The target is a transporter substrate-binding domain-containing protein from Agarivorans, possibly just one domain of it: MRSWILSILCLYSFSSLAAIEVSIIGDQGTFSNYQQLLELKGGNPAQISDYQSPYSDRATVSLLLLTQALSYSDLQYSITFVTSPNTGRSLRELKQGNVAVYQADIWESDFDDSTYKSVAIIPKNTFEKGFYVNQGSPLLSQTLTHEQLRELPISVGSTWYQDIAQLQRSGFNNIDKLNRNQSLFGMLSKGRINIAFLEFPNTPDLAIQDSYGSFYPIPNMKIEFQESRHFMVSKQHPHGAEIAQAIDQGLAEIIRLGLVEKAIQQSGVKQQRVSHWQSLSAP

The starting design is a minibinder of 69 residues: MNLITTTHVYNVKIGGKKFKITIVFVKVDDGDKITVTIRIYIVVTDKDGNKFILPPIILTFDDDDDDDD

Predicted complex (target, then binder):
């Protein structure tokens, strides 16, 4: 067994000399979910066409789309995951060229001259968010107009610039920007805030389950984002151009196969359960 | 428990056929035992563009030191 393992390691070493290392930076939770999703679906990204699983949140499915895009390309590569504590640190490392790719989709307005932008994986007017409240909130049973909701305090993280911009474009007048590292679900559960602006989860009842409790979206109230989301590749990375080209090559194929649209639906980014809800995106 | 996955992809052309070879290494360290699984996936595309997905090759190694023979 040892000599057989050494033979495999020798083949691996030869392959590494011919292959480009694609370093992907992100958070440990998404990498862990991705590994579980990949295992559940047979282990080869190129053969996966069903994204339904307990692990299939937006970021995890986005990472699978990224690795699928690479596997549909002609690039010879290996993947290395690099853990980072938060998105801000991840994008800084990427823009400095220390890693090649971010683990998931990024808003188009976050790109700059140091980054390649893939074709859109989430087109404009596709990404949806809801208005989440604590279980038992009277807002779950009240009849609200869209105009009434726009006047209520809506809580967002102060660094969620695109969320804030989209709410402003949509005529929301009372945006509560939270400047603390406090848990948003903790604040909801304690009544310190009443409404949070959040992604729809991939759950049958649209509920978000957290250690602080269960949270539900106000019925018939959603926002569609007017921006698109893309994979971000570092221009400062030695192989950035080749990796960016490979991602676009692979995305063209998985878009043509309808797999990106399927992944968007199965991860909850465009939630079929709210397809009949009217969007508040237009003022 | 620690789970590490690495993926390598190679595109090889032999006799007018394209072979896409995907090698996935999965290491699981549960504190008592290290398990390494190697999965090799091969998709062959012929000259006419027809794709043939070969059965995967799966090799599993447990390092539960059985040298005590």

All the structures and effects on binding described here come from a prediction model, and none from an experiment.

The site includes a target strand running from Gln76 to Phe81. The binder's first strand lies alongside it, with backbone hydrogen bonds joining binder Thr7 to target Ile79 and binder Val9 to target Tyr77. Nearby, the target presents a helix carrying Tyr34, Gln35 and Glu39, followed by a loop of Gly42, Gly43 and Asn44. Each candidate is made from the best design so far, called the template, and compared with it.

In which direction does Leu59Gln push predicted binding? Nowhere; it stays about where it was, and the template is kept. Position 59 is on the binder's fifth strand, and neither leucine nor glutamine makes lasting contact with the target from there. Trading a hydrophobic side chain for a polar one probably matters little because no interaction depends on it.

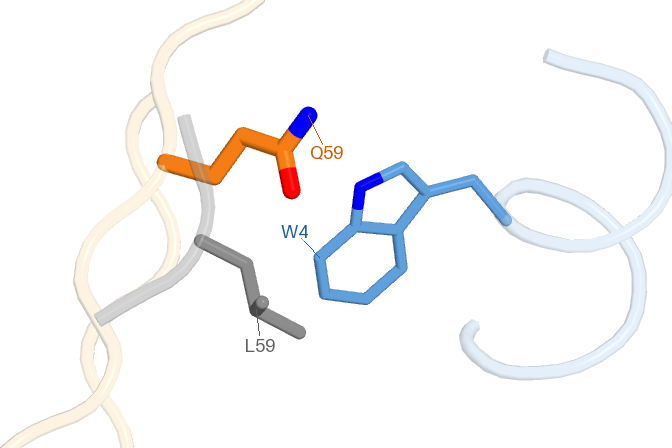
Leu59Gln is shown near target Trp4, with the old side chain in gray, the new one in orange and the target in blue. Here and below, any dashes link polar atoms that lie close in one sampled model; a bond that most other predictions lack is treated as absent in the text.

How does Phe61Met rate as a modification? Neutral for predicted binding, most likely, so it is not adopted. Binder Phe61, also on the fifth strand, rests against target Trp4. The methionine candidate cannot be placed reliably on the target, so its contacts offer no explanation.

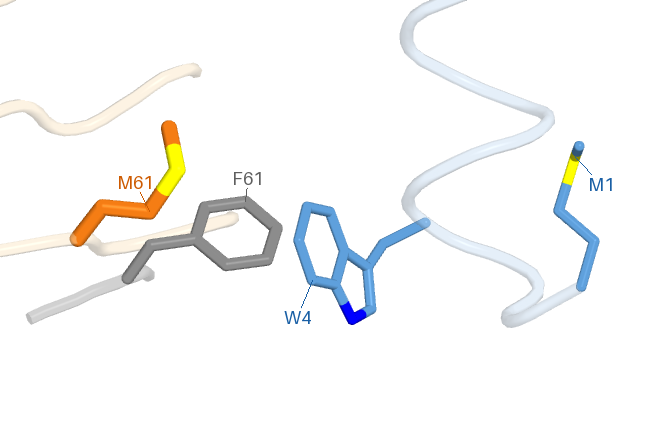
Phe61Met is shown with target Met1 and Trp4.

Is Phe61Ile harmful or helpful to the modelled complex? Neither; it is roughly neutral, and the template stands. Isoleucine gives up the contact with target Trp4 and finds no steady replacement. Taken with the methionine result, this suggests that the aromatic ring at binder position 61 contributes little.

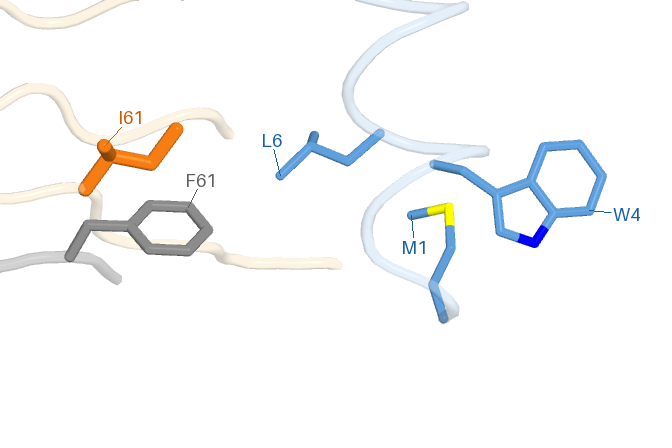
Phe61Ile is shown with target Met1, Trp4 and Leu6.

Which way does Arg39Glu move predicted binding? Downward, so arginine stays. From the third strand, binder Arg39 forms a salt bridge with target Glu39, which happens to share its number. The candidate has no dependable modelled position, but a likely explanation is that reversing the charge replaces an attraction with repulsion between two acidic side chains.

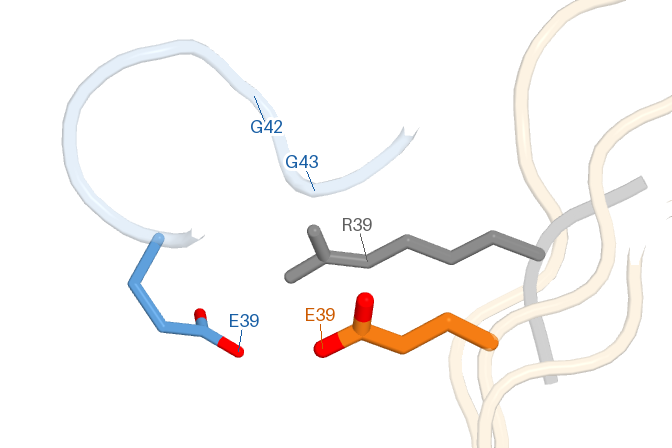
Binder Arg39Glu is shown with target Glu39, Gly42 and Gly43.

How should Thr7Ile be rated? Beneficial, most likely, with a large predicted gain that makes this candidate the new template. Threonine at this first-strand position contributes a backbone hydrogen bond to target Ile79. Isoleucine keeps that bond and also presses its side chain against target Tyr34 and Ile79. Elsewhere, binder Thr5 shifts from target Gln35 to Phe81, and binder Val26 comes to rest on Gln35. Threonine and isoleucine both branch at the beta carbon, which suits a strand, so the gain plausibly comes from offering a larger, wholly nonpolar side chain to a hydrophobic patch.

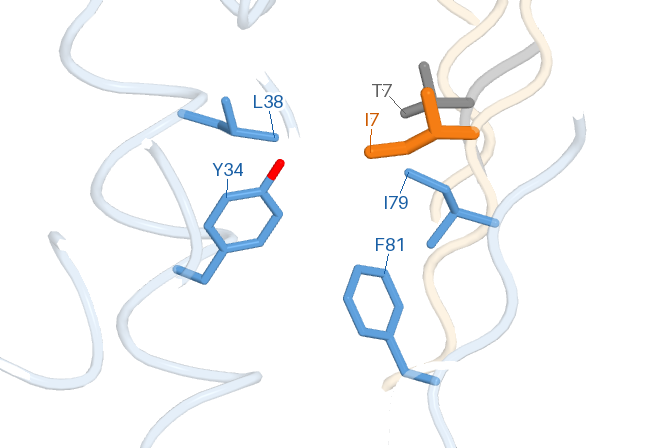
Thr7Ile is shown with target Tyr34, Leu38, Ile79 and Phe81.

Does Asn11Leu harm or help the predicted complex? It harms it, and asparagine is retained. In the template, the side chain of Asn11, on the first strand, donates a hydrogen bond to the backbone of target Leu75. Leucine lies against target Asp74 and Gln76 and keeps the bond from its own backbone to Gln76, but its side chain cannot form hydrogen bonds. The added packing apparently fails to repay that loss.

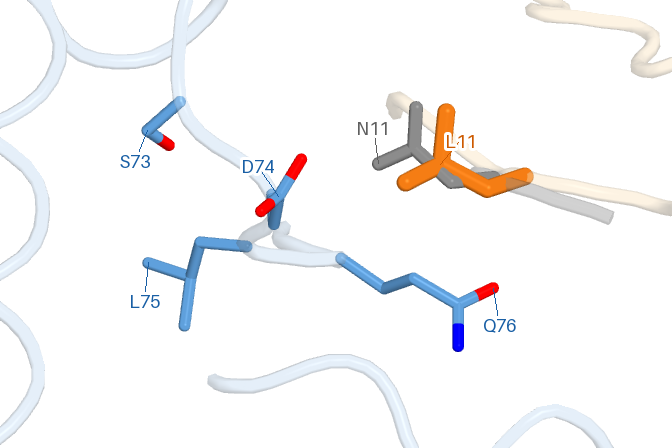
Asn11Leu is shown with target Ser73, Asp74, Leu75 and Gln76.

In which direction does Val9Leu/Arg39Tyr push computed binding? Steeply downward, and neither substitution is kept. Binder Val9 pairs with and packs against target Tyr77, while binder Arg39 supplies the salt bridge. No trustworthy arrangement emerges for the candidate. Tyrosine lacks the positive charge, and leucine may crowd the paired strands, but the two effects cannot be separated.

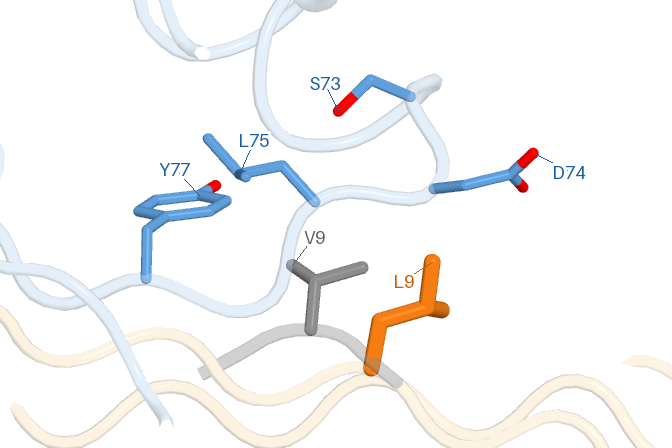
Val9Leu is shown with target Ser73, Asp74, Leu75 and Tyr77.

How does Ile7Leu/Asp69Tyr rate? Harmful to predicted binding, most likely, so the template is unchanged. Leucine preserves the backbone bond and packing with target Ile79, but touches target Pro45 in place of Tyr34. Binder Thr5 slips back from target Phe81 to Gln35, and binder Val26 loses its contact. Binder position 69, in a loop, has no steady partner before or after. The contacts therefore point to leucine's different branching as the cause, although neither substitution is tested alone.

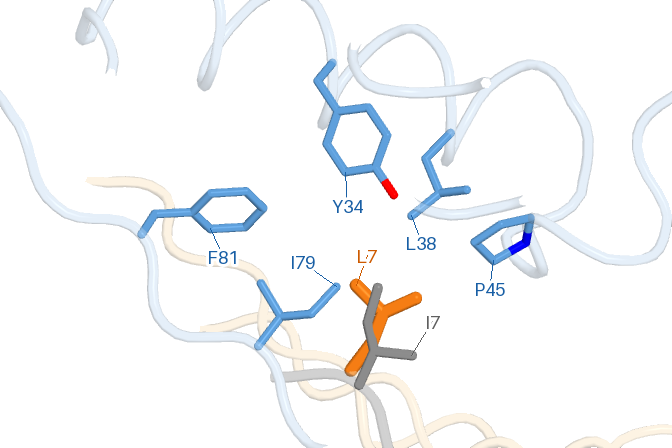
Ile7Leu is shown with target Tyr34, Leu38, Pro45, Ile79 and Phe81.

Is Arg39Phe/Phe61Gln harmful or helpful to the modelled complex? Very harmful, and the pair is dropped. The candidate's placement is uncertain, but phenylalanine cannot form a salt bridge with target Glu39. Binder Phe61 has no steady target contact in this template and tolerates the earlier substitutions, so the missing arginine is the likelier cause. A cost from glutamine remains possible.

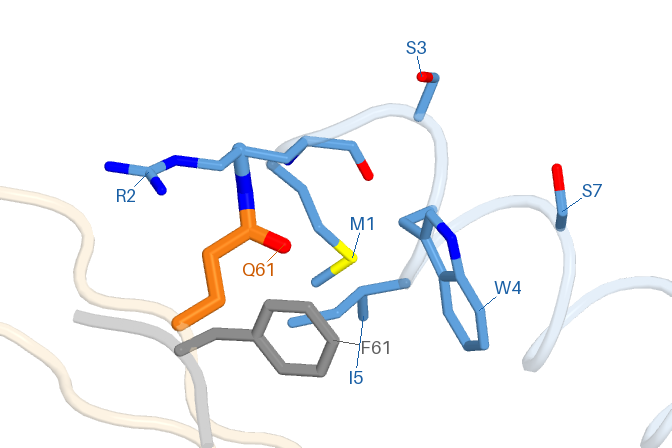
Phe61Gln is shown with target residues including Met1, Trp4 and Ile5.

Where does Ile7Phe/Tyr41Ile send predicted binding? Far downward, so the template stays. Binder Ile7 fits against target Tyr34 and Ile79, while Tyr41, on the binder's third strand, covers target Gly43 and Asn44 and hydrogen bonds to the backbone of Gly42. The new contacts cannot be read with confidence. Phenylalanine may be too bulky at position 7, isoleucine may cover the loop less well than a flat ring, or both.

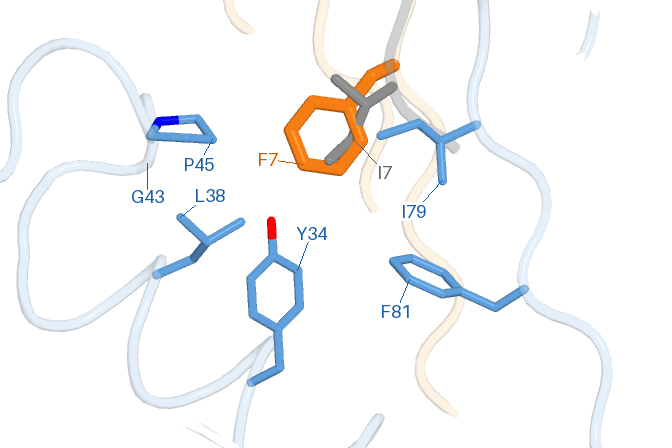
Ile7Phe is shown with target residues including Tyr34, Leu38, Ile79 and Phe81.

What rating does Thr22Leu earn? Strongly harmful to predicted binding, most likely, and it is set aside. Thr22, on the binder's second strand, only grazes target Asn44, yet with leucine the binder finds no convincing position on the target. So faint a contact does not explain so large a loss, though there may be too little room for a longer side chain.

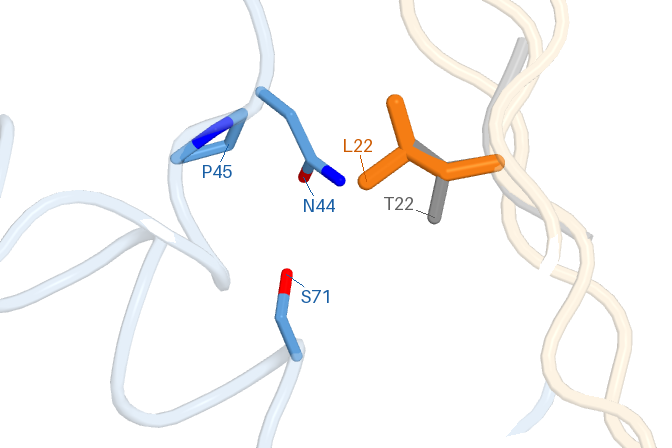
Thr22Leu is shown with target Asn44, Pro45 and Ser71.

Is Val9Ala/Phe25Val harmful or helpful to the predicted complex? Helpful, and both substitutions enter the template. Alanine keeps valine's backbone bond and packing with target Tyr77. On the binder's second strand, Phe25 has no steady contact by this stage, and valine just brushes target Tyr12. Binder His8 gains a hydrogen bond to target Ser78, while binder Asn11 loses its bond to target Leu75. Smaller side chains may let the paired strands settle differently, but neither substitution can take the credit alone.

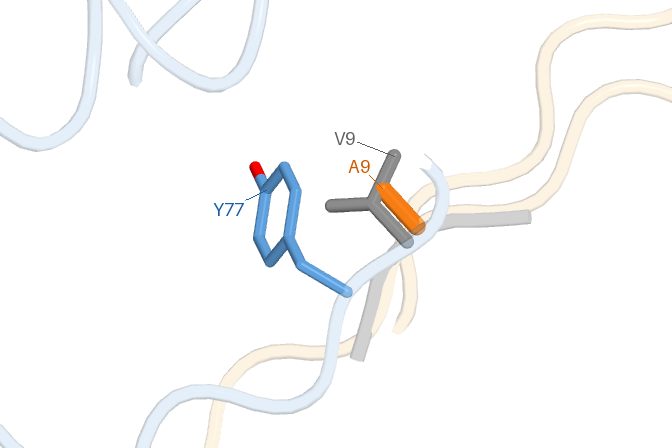
Val9Ala is shown with target Tyr77.

In which direction does Tyr41Phe push predicted binding? Upward, and this candidate becomes the template. Removing the hydroxyl costs the hydrogen bond to target Gly42, but the ring now lies against Gly42 as well as Gly43 and Asn44. Glycines leave their backbone exposed for a flat ring to cover. The hydroxyl's bond may have been worth less than the cost of drawing that group out of water.

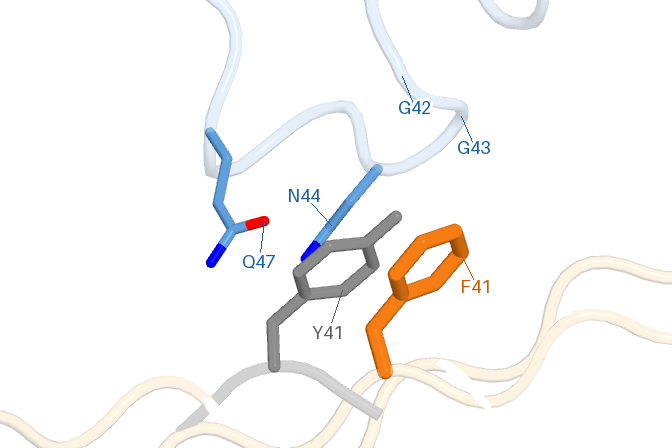
Tyr41Phe is shown with target Gly42, Gly43, Asn44 and Gln47.

How does Leu3Phe rate as a modification? Neutral for computed binding, most likely, so leucine remains. Both side chains lean on target Gln35 from the binder's first strand. The larger ring finds no additional partner, which may be why it adds nothing evident.

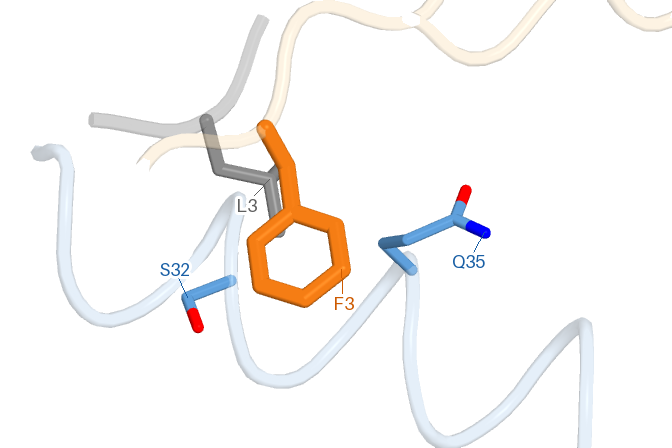
Leu3Phe is shown with target Ser32 and Gln35.

Does Thr22Ser harm or help the modelled complex? It harms it, and threonine is kept. In the current template, Thr22 sits against target Asn44, which serine, lacking a methyl group, hardly reaches. A new hydrogen bond from binder Lys20 to the backbone of target Ser73 apparently does not compensate. With leucine also disfavored, position 22 seems to need a side chain of about threonine's size and shape.

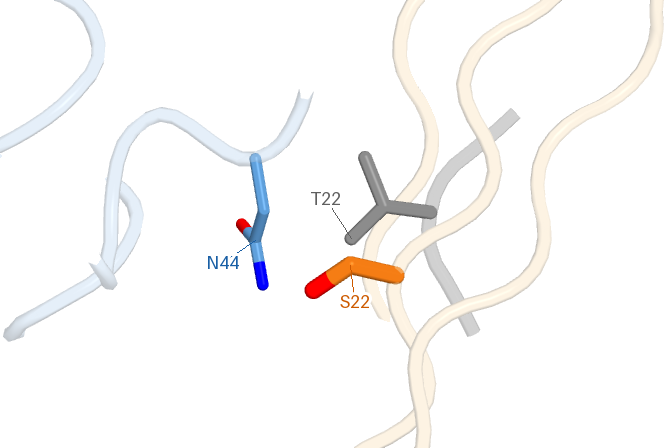
Thr22Ser is shown with target Asn44.

The best design overall carries Thr7Ile/Val9Ala/Phe25Val/Tyr41Phe. Its interface is modelled with confidence, and it is predicted to bind far better than the starting design.

Its sequence is: MNLITTIHAYNVKIGGKKFKITIVVVKVDDGDKITVTIRIFIVVTDKDGNKFILPPIILTFDDDDDDDD

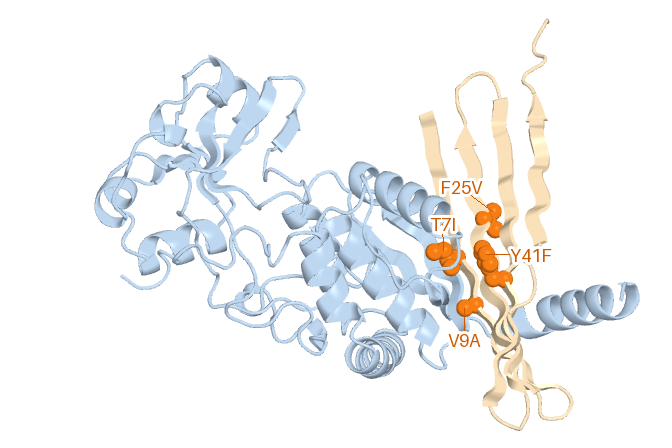
The final complex is shown with the target in pale blue, the binder in pale orange and the side chains that differ from the start as orange spheres.

For this target, the predictions favor a binder whose first strand pairs with target Tyr77 and Ile79 and sets isoleucine at position 7 against target Tyr34, Ile79 and Phe81. Around that core, they favor binder Arg39 for its positive charge opposite target Glu39, Phe41 as a flat ring over the target's glycine loop, and a compact Thr22 beside target Asn44. Binder Asn11 suits the target backbone nearby, bonding to Asp74 in the final design, and the smaller Ala9 and Val25 are favored as a pair.

The predictions argue against reversing the charge at binder position 39, placing leucine at 11, or placing leucine or serine at 22. Aromatic residues at 39, leucine or phenylalanine at 7, leucine at 9 and isoleucine at 41 also look unfavorable, though each appears only alongside another substitution. Binder positions 3, 59 and 61 seem tolerant of the single substitutions tried.